Engineer: The target is Mth938-like domain-containing protein: MIEAYSFGKIIVNGQTYYQDIIITPKGVRSNWWRKEGHCLHISDLEDVLLETQPEVLVIGKGSSGMMKVPNEFQKTLKAKNIEVIAENTNKAVQIYNELATKKRVVGAFHLTC

The starting minibinder is: MEEGVRRMAINVSDEIIDYLESGDLDVAAYDIAKFISFIREEGLDQLAPVRRSLRELLKAVRAGEIDERTVREHVERLRVVKEIVRAN

Here is the predicted structure of the unmutated complex.
């Protein structure tokens, strides 16, 4: 469960993280790095998606929602039967917590801009 | 300095550098504004020169008055952040 989020900081199951993270049913992967910091590519998540095979991918686009989630990314995941939900990170956290008890969800959260 | 504050200062400054160097000035400006507030709210007096530098940079970015030399000068001051916070 995500306990709290604010700019640059997220608390998951009592652990505090200061860099972007991925949350899967197996736990938290810290220090999530992207090829382009403001634009999401399939390669940024490919290994996690293959390993987890989620029903839903929840994407936190940053506190201001400035991280781009291209249509190509969304089309690719839809073709793999993965629902993509991309919101600013405050809202994405709420959606993740709601869905993670009901479905197999991967959350990928950008914590800053 | 608390470890969480140190880690956040390092992470945000590195991210701003990345955006500045890639030319993503609008994204950088958002992080710059947040970092200025963070430095003040956390009372990080050792970063006061960096905060002043960031205020000037933010004004220049918002005014569209930015050139490559000015960006490089501010990036170099930002690189010092991790050294300053690690020493304190």
């Amino acid at each position: 469960m995500i306990e709290a989020y604010s700019f640059g900081k997220i608390i998951v199951n009592g652990q505090t993280y200061y860099q972007d993270i991925i949350i899967t049913p197996k736990g938290v992967r810290s220090n999530w790095w992207r090829k382009e910091g403001h634009c999401l590519h399939i390669s940024d998540l490919e290994d996690v998606l293959l390993e987890t095979q989620p029903e839903v991918l929840v994407i936190g686009k940053g506190s201001s929602g400035m991280m781009k989630v291209p249509n190509e990314f969304q089309k690719t995941l839809k073709a793999k039967n993965i629902e993509v939900i991309a919101e600013n990170t405050n809202k994405a956290v709420q959606i993740y917590n709601e869905l993670a008890t009901k479905k197999r969800v991967v959350g990928a959260f950008h914590l800053t801009c | 300095m608390e470890e969480g504050v140190r880690r956040m200062a390092i992470n945000v400054s590195d991210e701003i550098i990345d955006y500045l160097e890639s030319g993503d000035l609008d994204v950088a400006a958002y992080d710059i504004a947040k970092f200025i507030s963070f430095i003040r709210e956390e009372g990080l007096d050792q970063l006061a020169p960096v905060r002043r530098s960031l205020r000037e940079l933010l004004k220049a970015v918002r005014a569209g008055e930015i050139d490559e030399r000015t960006v490089r000068e501010h990036v170099e001051r930002l690189r010092v952040v991790k050294e300053i916070v690690r020493a304190n």

Analyst: All structures and outcomes here are computed predictions, not measurements.

Engineer: What does K34G do, in the binder's second helix?

Analyst: It is predicted to improve binding greatly. K34 rests against target F7, which glycine only grazes. Binder V5 and M8 gain packing on target Y18, while binder N11 loses its hydrogen bonds. Removing the long side chain may let the helices settle better. This variant becomes the parent sequence.

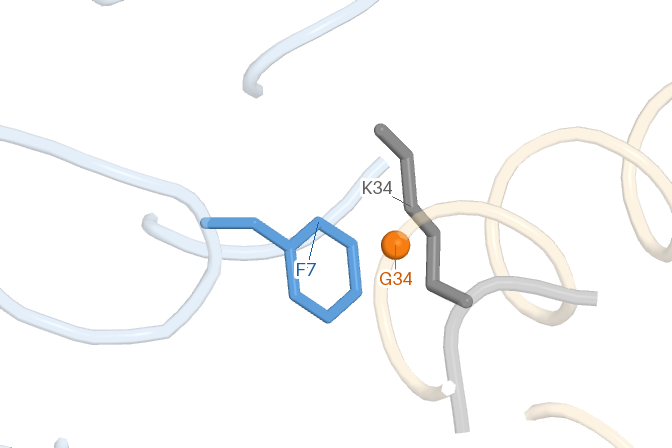
Binder swap K34G beside target F7, with the old side chain gray, the new one orange and target residues blue. These views use one predicted model apiece and draw its polar contacts as dashes; the text goes by what most predictions agree on, which may be fewer bonds.

Engineer: And E15F, in the first helix?

Analyst: Predicted binding is reduced. E15 hydrogen-bonds to target T112, whereas phenylalanine has no polar group to offer and finds no lasting contact. The parent sequence stays.

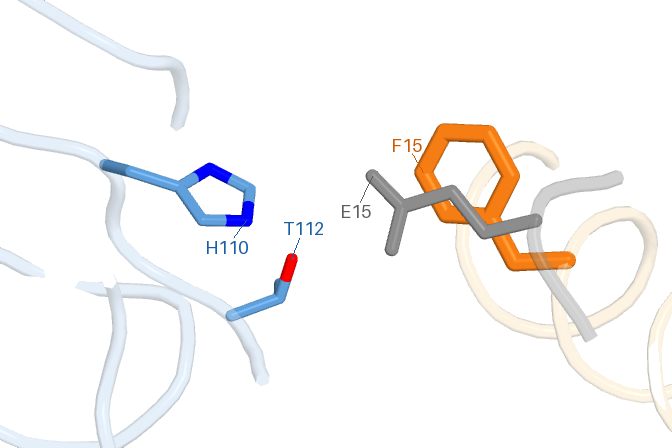
E15F near target H110 and T112.

Engineer: What about M8W, in the same helix?

Analyst: The modelled interface deteriorates sharply, so M8 stays. Methionine fits against target G8, Y18 and T112, but with tryptophan the binder has no reliable placement. The rigid rings are probably too bulky for that space.

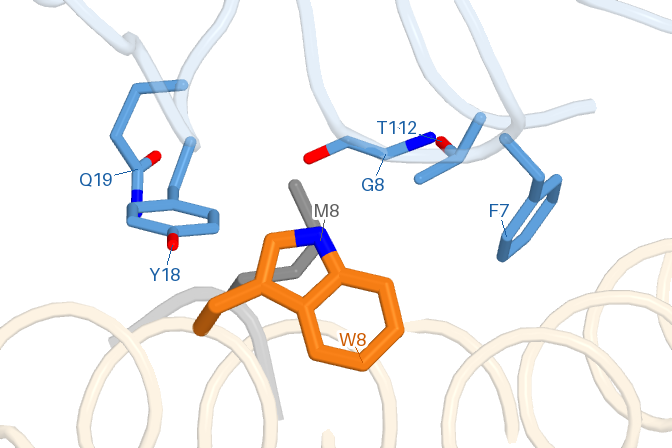
M8W among target F7, G8, Y18, Q19 and T112.

Engineer: How do N11Y, V27A, D31N and F35H fare together?

Analyst: They are predicted to be very harmful and are dropped. In the parent sequence, V27 packs against target M66 and D31 hydrogen-bonds to the backbone of target C113, while N11 and F35 hardly reach the target. The variant's position is uncertain, and no single swap can be blamed.

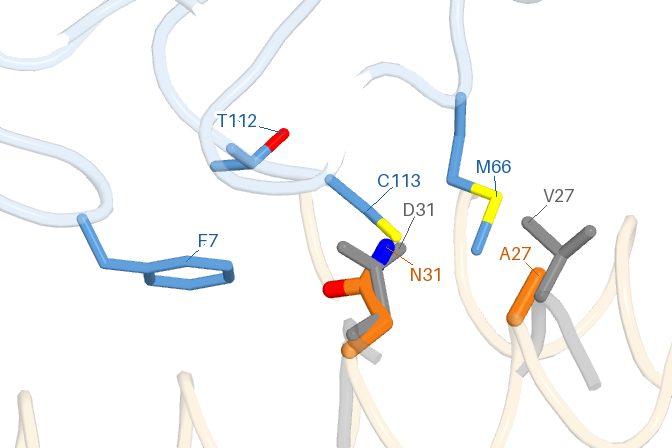
D31N and V27A near target F7, M66, T112 and C113.

Engineer: What about G4N, D31F, G34I and E41N?

Analyst: Predicted binding is greatly reduced, and the parent sequence stands. Beforehand, the binder's G4 backbone bonds to target Q19, D31 bonds to target C113, and E41 skims target S6. Afterwards, no dependable arrangement emerges. Isoleucine may crowd target F7 where G34 leaves room, though this round cannot isolate that.

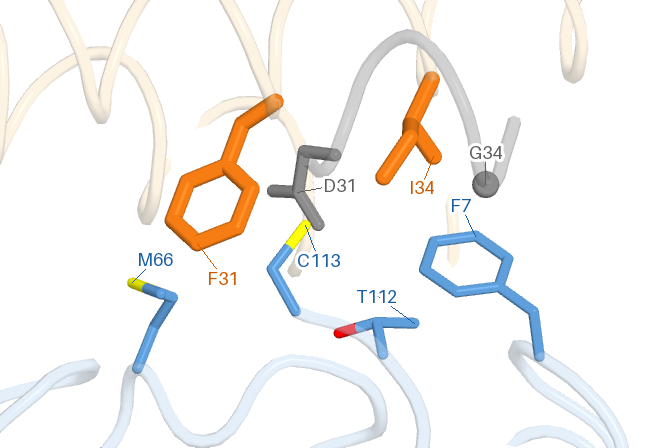
D31F and G34I near target F7, M66, T112 and C113.

Engineer: And Y19H in the first helix with F38Y in the second?

Analyst: The pair is predicted to impair binding severely and is set aside. Y19 lies against target H38 and C113, and histidine keeps only H38. F38 packs against target F7, G8 and Y18, which tyrosine merely brushes. Its hydroxyl may fit that patch poorly, but either swap could be responsible.

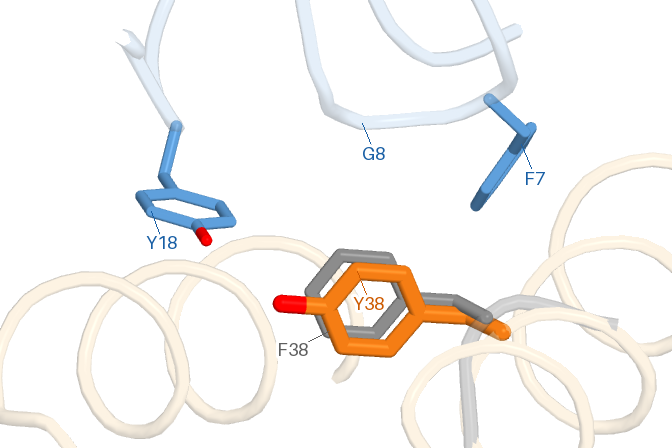
F38Y beside target F7, G8 and Y18.

Engineer: What happens with Y19F and Y30A?

Analyst: The modelled interface improves, and both join the parent sequence. F19 still meets target H38 and C113, suggesting the hydroxyl is dispensable. In the second helix, A30 gives up tyrosine's packing on target S64 and M66, only skimming F7 and S64. These contacts don't explain the gain.

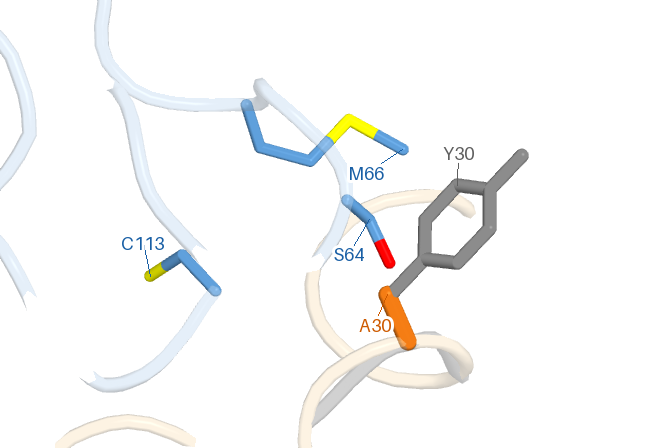
Y30A beside target S64, M66 and C113.

Engineer: What about D31W, next door?

Analyst: Predicted binding is essentially unchanged, so D31 stays. Tryptophan loses the hydrogen bond to target C113 but spreads across target F7, T112 and C113. That broader packing may offset the loss, along with that of binder E15's bond to target T112.

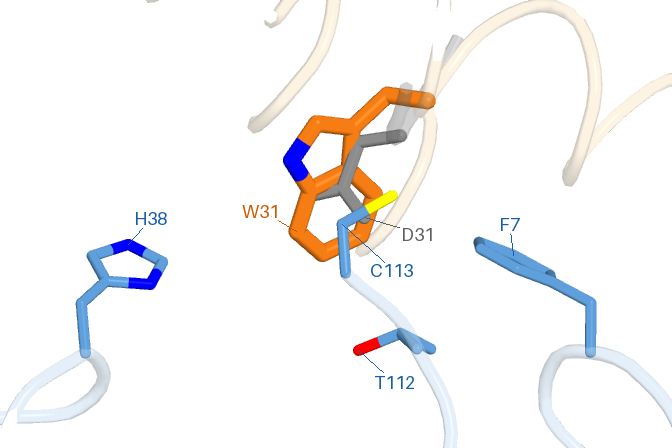
D31W among target F7, H38, T112 and C113.

Engineer: And E15L, D26P, D31E and E42M?

Analyst: That set is predicted to be harmful and isn't kept. L15 loses the hydrogen bond to target T112. M42, in the second helix, touches target K9 and Y18 but lacks glutamate's salt bridge to the former and hydrogen bond to the latter. E31 still bonds to target C113, and position 26 stays marginal, so the lost polar contacts are plausible causes.

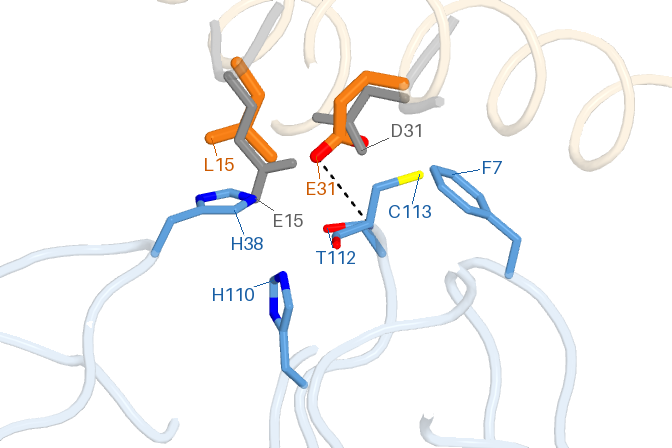
D31E and E15L near target F7, H38, H110, T112 and C113.

Engineer: What does F38S do alone?

Analyst: It is predicted to impair binding. F38 lies against target F7 and Y18, while serine scarcely reaches F7. Binder E42 also loses its bond to target Y18. This aromatic patch seems to need a large nonpolar partner, and F38 remains.

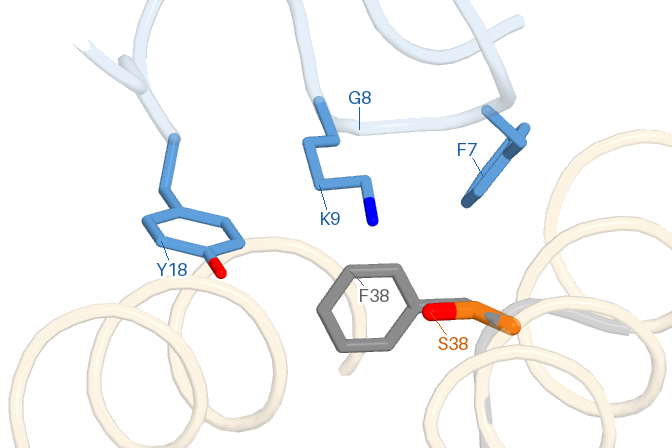
F38S beside target F7, G8, K9 and Y18.

Engineer: And D31P?

Analyst: The modelled interface deteriorates, so aspartate is retained. Proline touches target C113 without bonding to its backbone, and binder E15 trades its bond with target T112 for one with H38. Proline lacks tryptophan's broad packing and may also strain the helix.

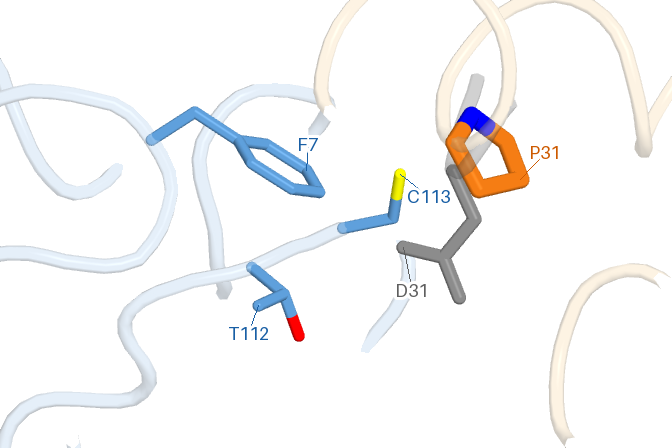
D31P beside target F7, T112 and C113.

Engineer: How about F19L, A30E, D31N and E42F?

Analyst: Predicted binding is reduced, and none carries forward. E30 gains a hydrogen bond to target S64 and packing on M66 and C113, and N31 preserves the backbone bond. However, L19 loses target C113, and F42 forfeits the polar links to target K9 and Y18. Those losses may outweigh the gains.

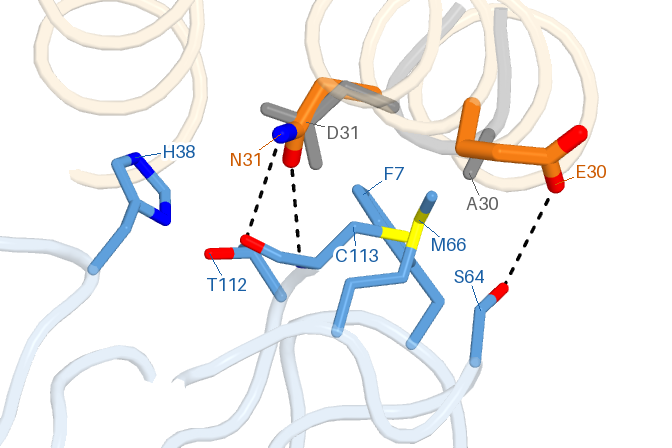
D31N and A30E near target S64, M66, T112 and C113.

Engineer: What about E83Y, in the fourth helix?

Analyst: It is predicted to be harmless, with no clear benefit. Neither side chain holds a contact with the target, which probably accounts for that. The parent sequence keeps E83.

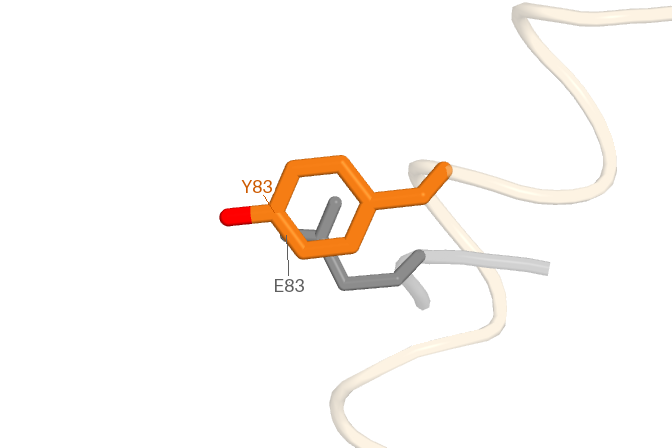
E83Y, with no target residue close enough to draw.

Engineer: And G4S, R7K, D31F and F38Q?

Analyst: Together they are predicted to impair binding heavily and are dropped. In the parent sequence, G4 grazes target Y18, R7 meets target Q19, D31 bonds to target C113, and F38 covers target F7 and Y18. The variant cannot be placed with confidence. Losing the ring at 38 may contribute, given F38S.

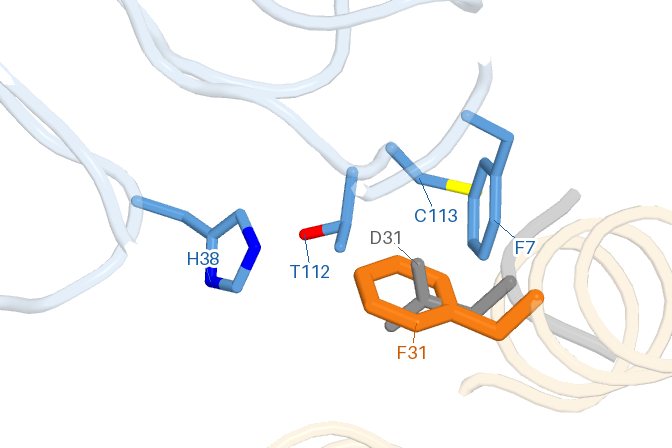
D31F among target F7, H38, T112 and C113.

Engineer: What comes of F38H with E42D?

Analyst: The modelled interface deteriorates markedly, leaving the parent sequence in place. Histidine bonds to the backbone of target F7 and touches K9, but gives up the packing on F7 and Y18. The shorter D42 keeps the salt bridge to target K9 without the bond to Y18. Both swaps thus withdraw from target Y18, a possible cause.

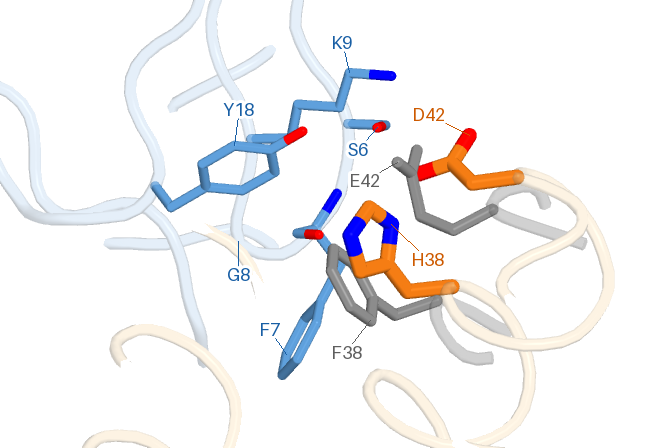
F38H and E42D near target S6, F7, G8, K9 and Y18.

Engineer: And E2M, V5Y, F19S and D26F?

Analyst: They are predicted to be harmful and are set aside. F26 gains packing on target M66, but S19 loses target H38 and C113. Y5 only brushes target Y18, where valine sits closely, and M2, in a loop, loses a faint contact there. Poorer packing along the first helix is a likely reason.

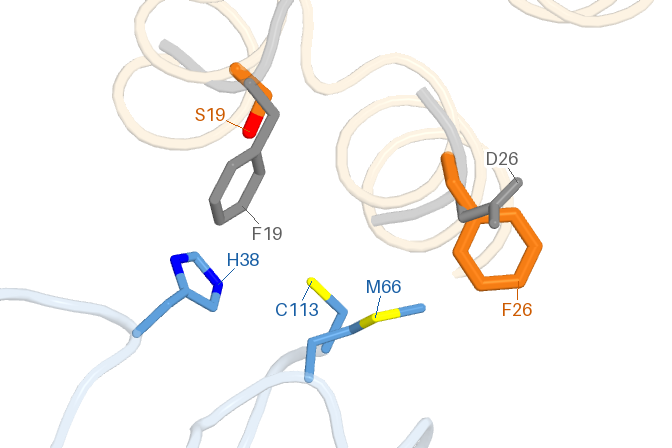
F19S and D26F near target H38, M66 and C113.

Engineer: What about V27P, P49A, S53Y and A87S?

Analyst: Predicted binding is improved, and all four enter the parent sequence. P27 rests on target M66 as valine does, and the others, in the third and fourth helices, make no lasting target contact. Binder E15 gains packing on target H38, while binder F38 loses target F7. The contacts offer no clear explanation or single swap to credit.

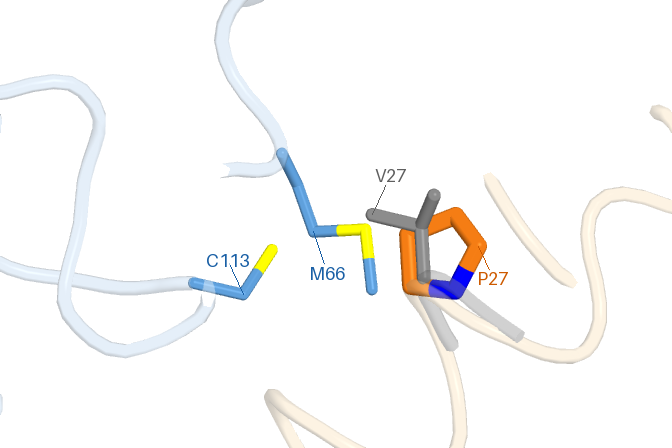
V27P beside target M66 and C113.

Engineer: And D31M?

Analyst: This swap is predicted to impair binding, so D31 stays. Methionine lies against target F7 and C113 but loses the backbone hydrogen bond, and binder E15 lets go of target H38 and T112. Unlike tryptophan, it doesn't cover target T112, so it may compensate less.

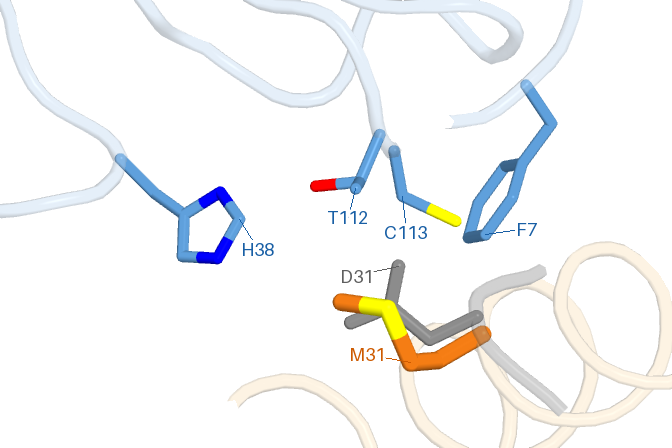
D31M among target F7, H38, T112 and C113.

Engineer: What does N11I do, in the first helix?

Analyst: Predicted binding is about the same, and N11 is kept. Asparagine has no stable target contact here and isoleucine only grazes target Q19, suggesting a peripheral position.

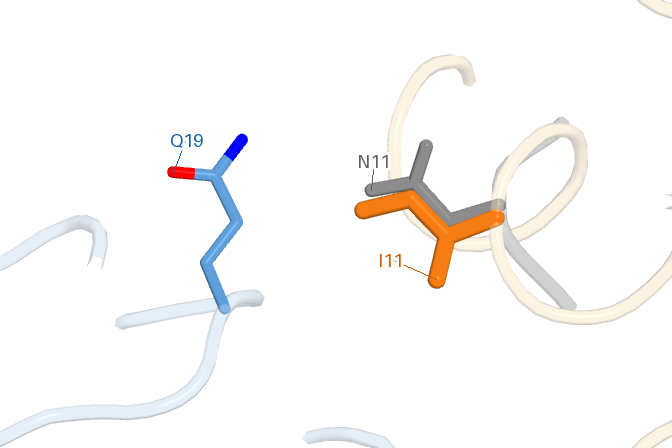
N11I beside target Q19.

Engineer: Which design is best overall?

Analyst: The one carrying Y19F, V27P, Y30A, K34G, P49A, S53Y and A87S, whose predicted binding is greatly improved over the start: MEEGVRRMAINVSDEIIDFLESGDLDPAAADIAGFISFIREEGLDQLAAVRRYLRELLKAVRAGEIDERTVREHVERLRVVKEIVRSN

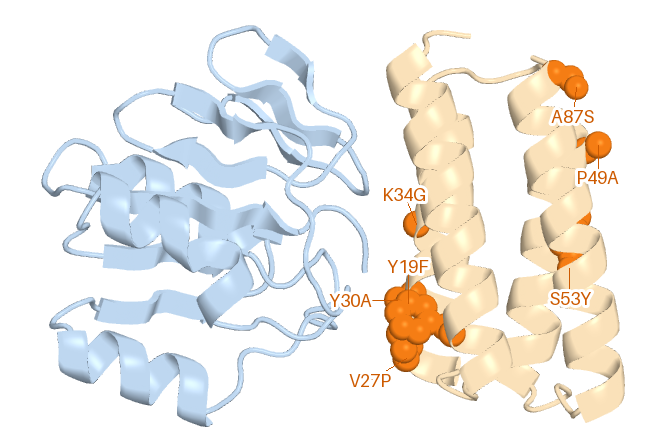
The final complex, target pale blue and binder pale orange, with side chains that differ from the start as orange spheres.

Engineer: What does this target want from a binder?

Analyst: The predictions favor nonpolar side chains against target F7, G8 and Y18, supplied by binder V5, M8, V12 and F38, with glycine rather than lysine at 34. Binder F19 adds a ring against target H38 and C113, and binder P27 meets target M66.

They also favor three acidic binder residues: E15 for target T112, D31 for the backbone of target C113, and E42 for target K9 and Y18. The evidence for positions 19, 27 and 42 comes only from combined swaps, and V12 is never varied.

The modelled results argue against tryptophan at 8, phenylalanine at 15, and smaller or more polar residues at 38. At 31 they disfavor proline and methionine, and tryptophan only matches aspartate.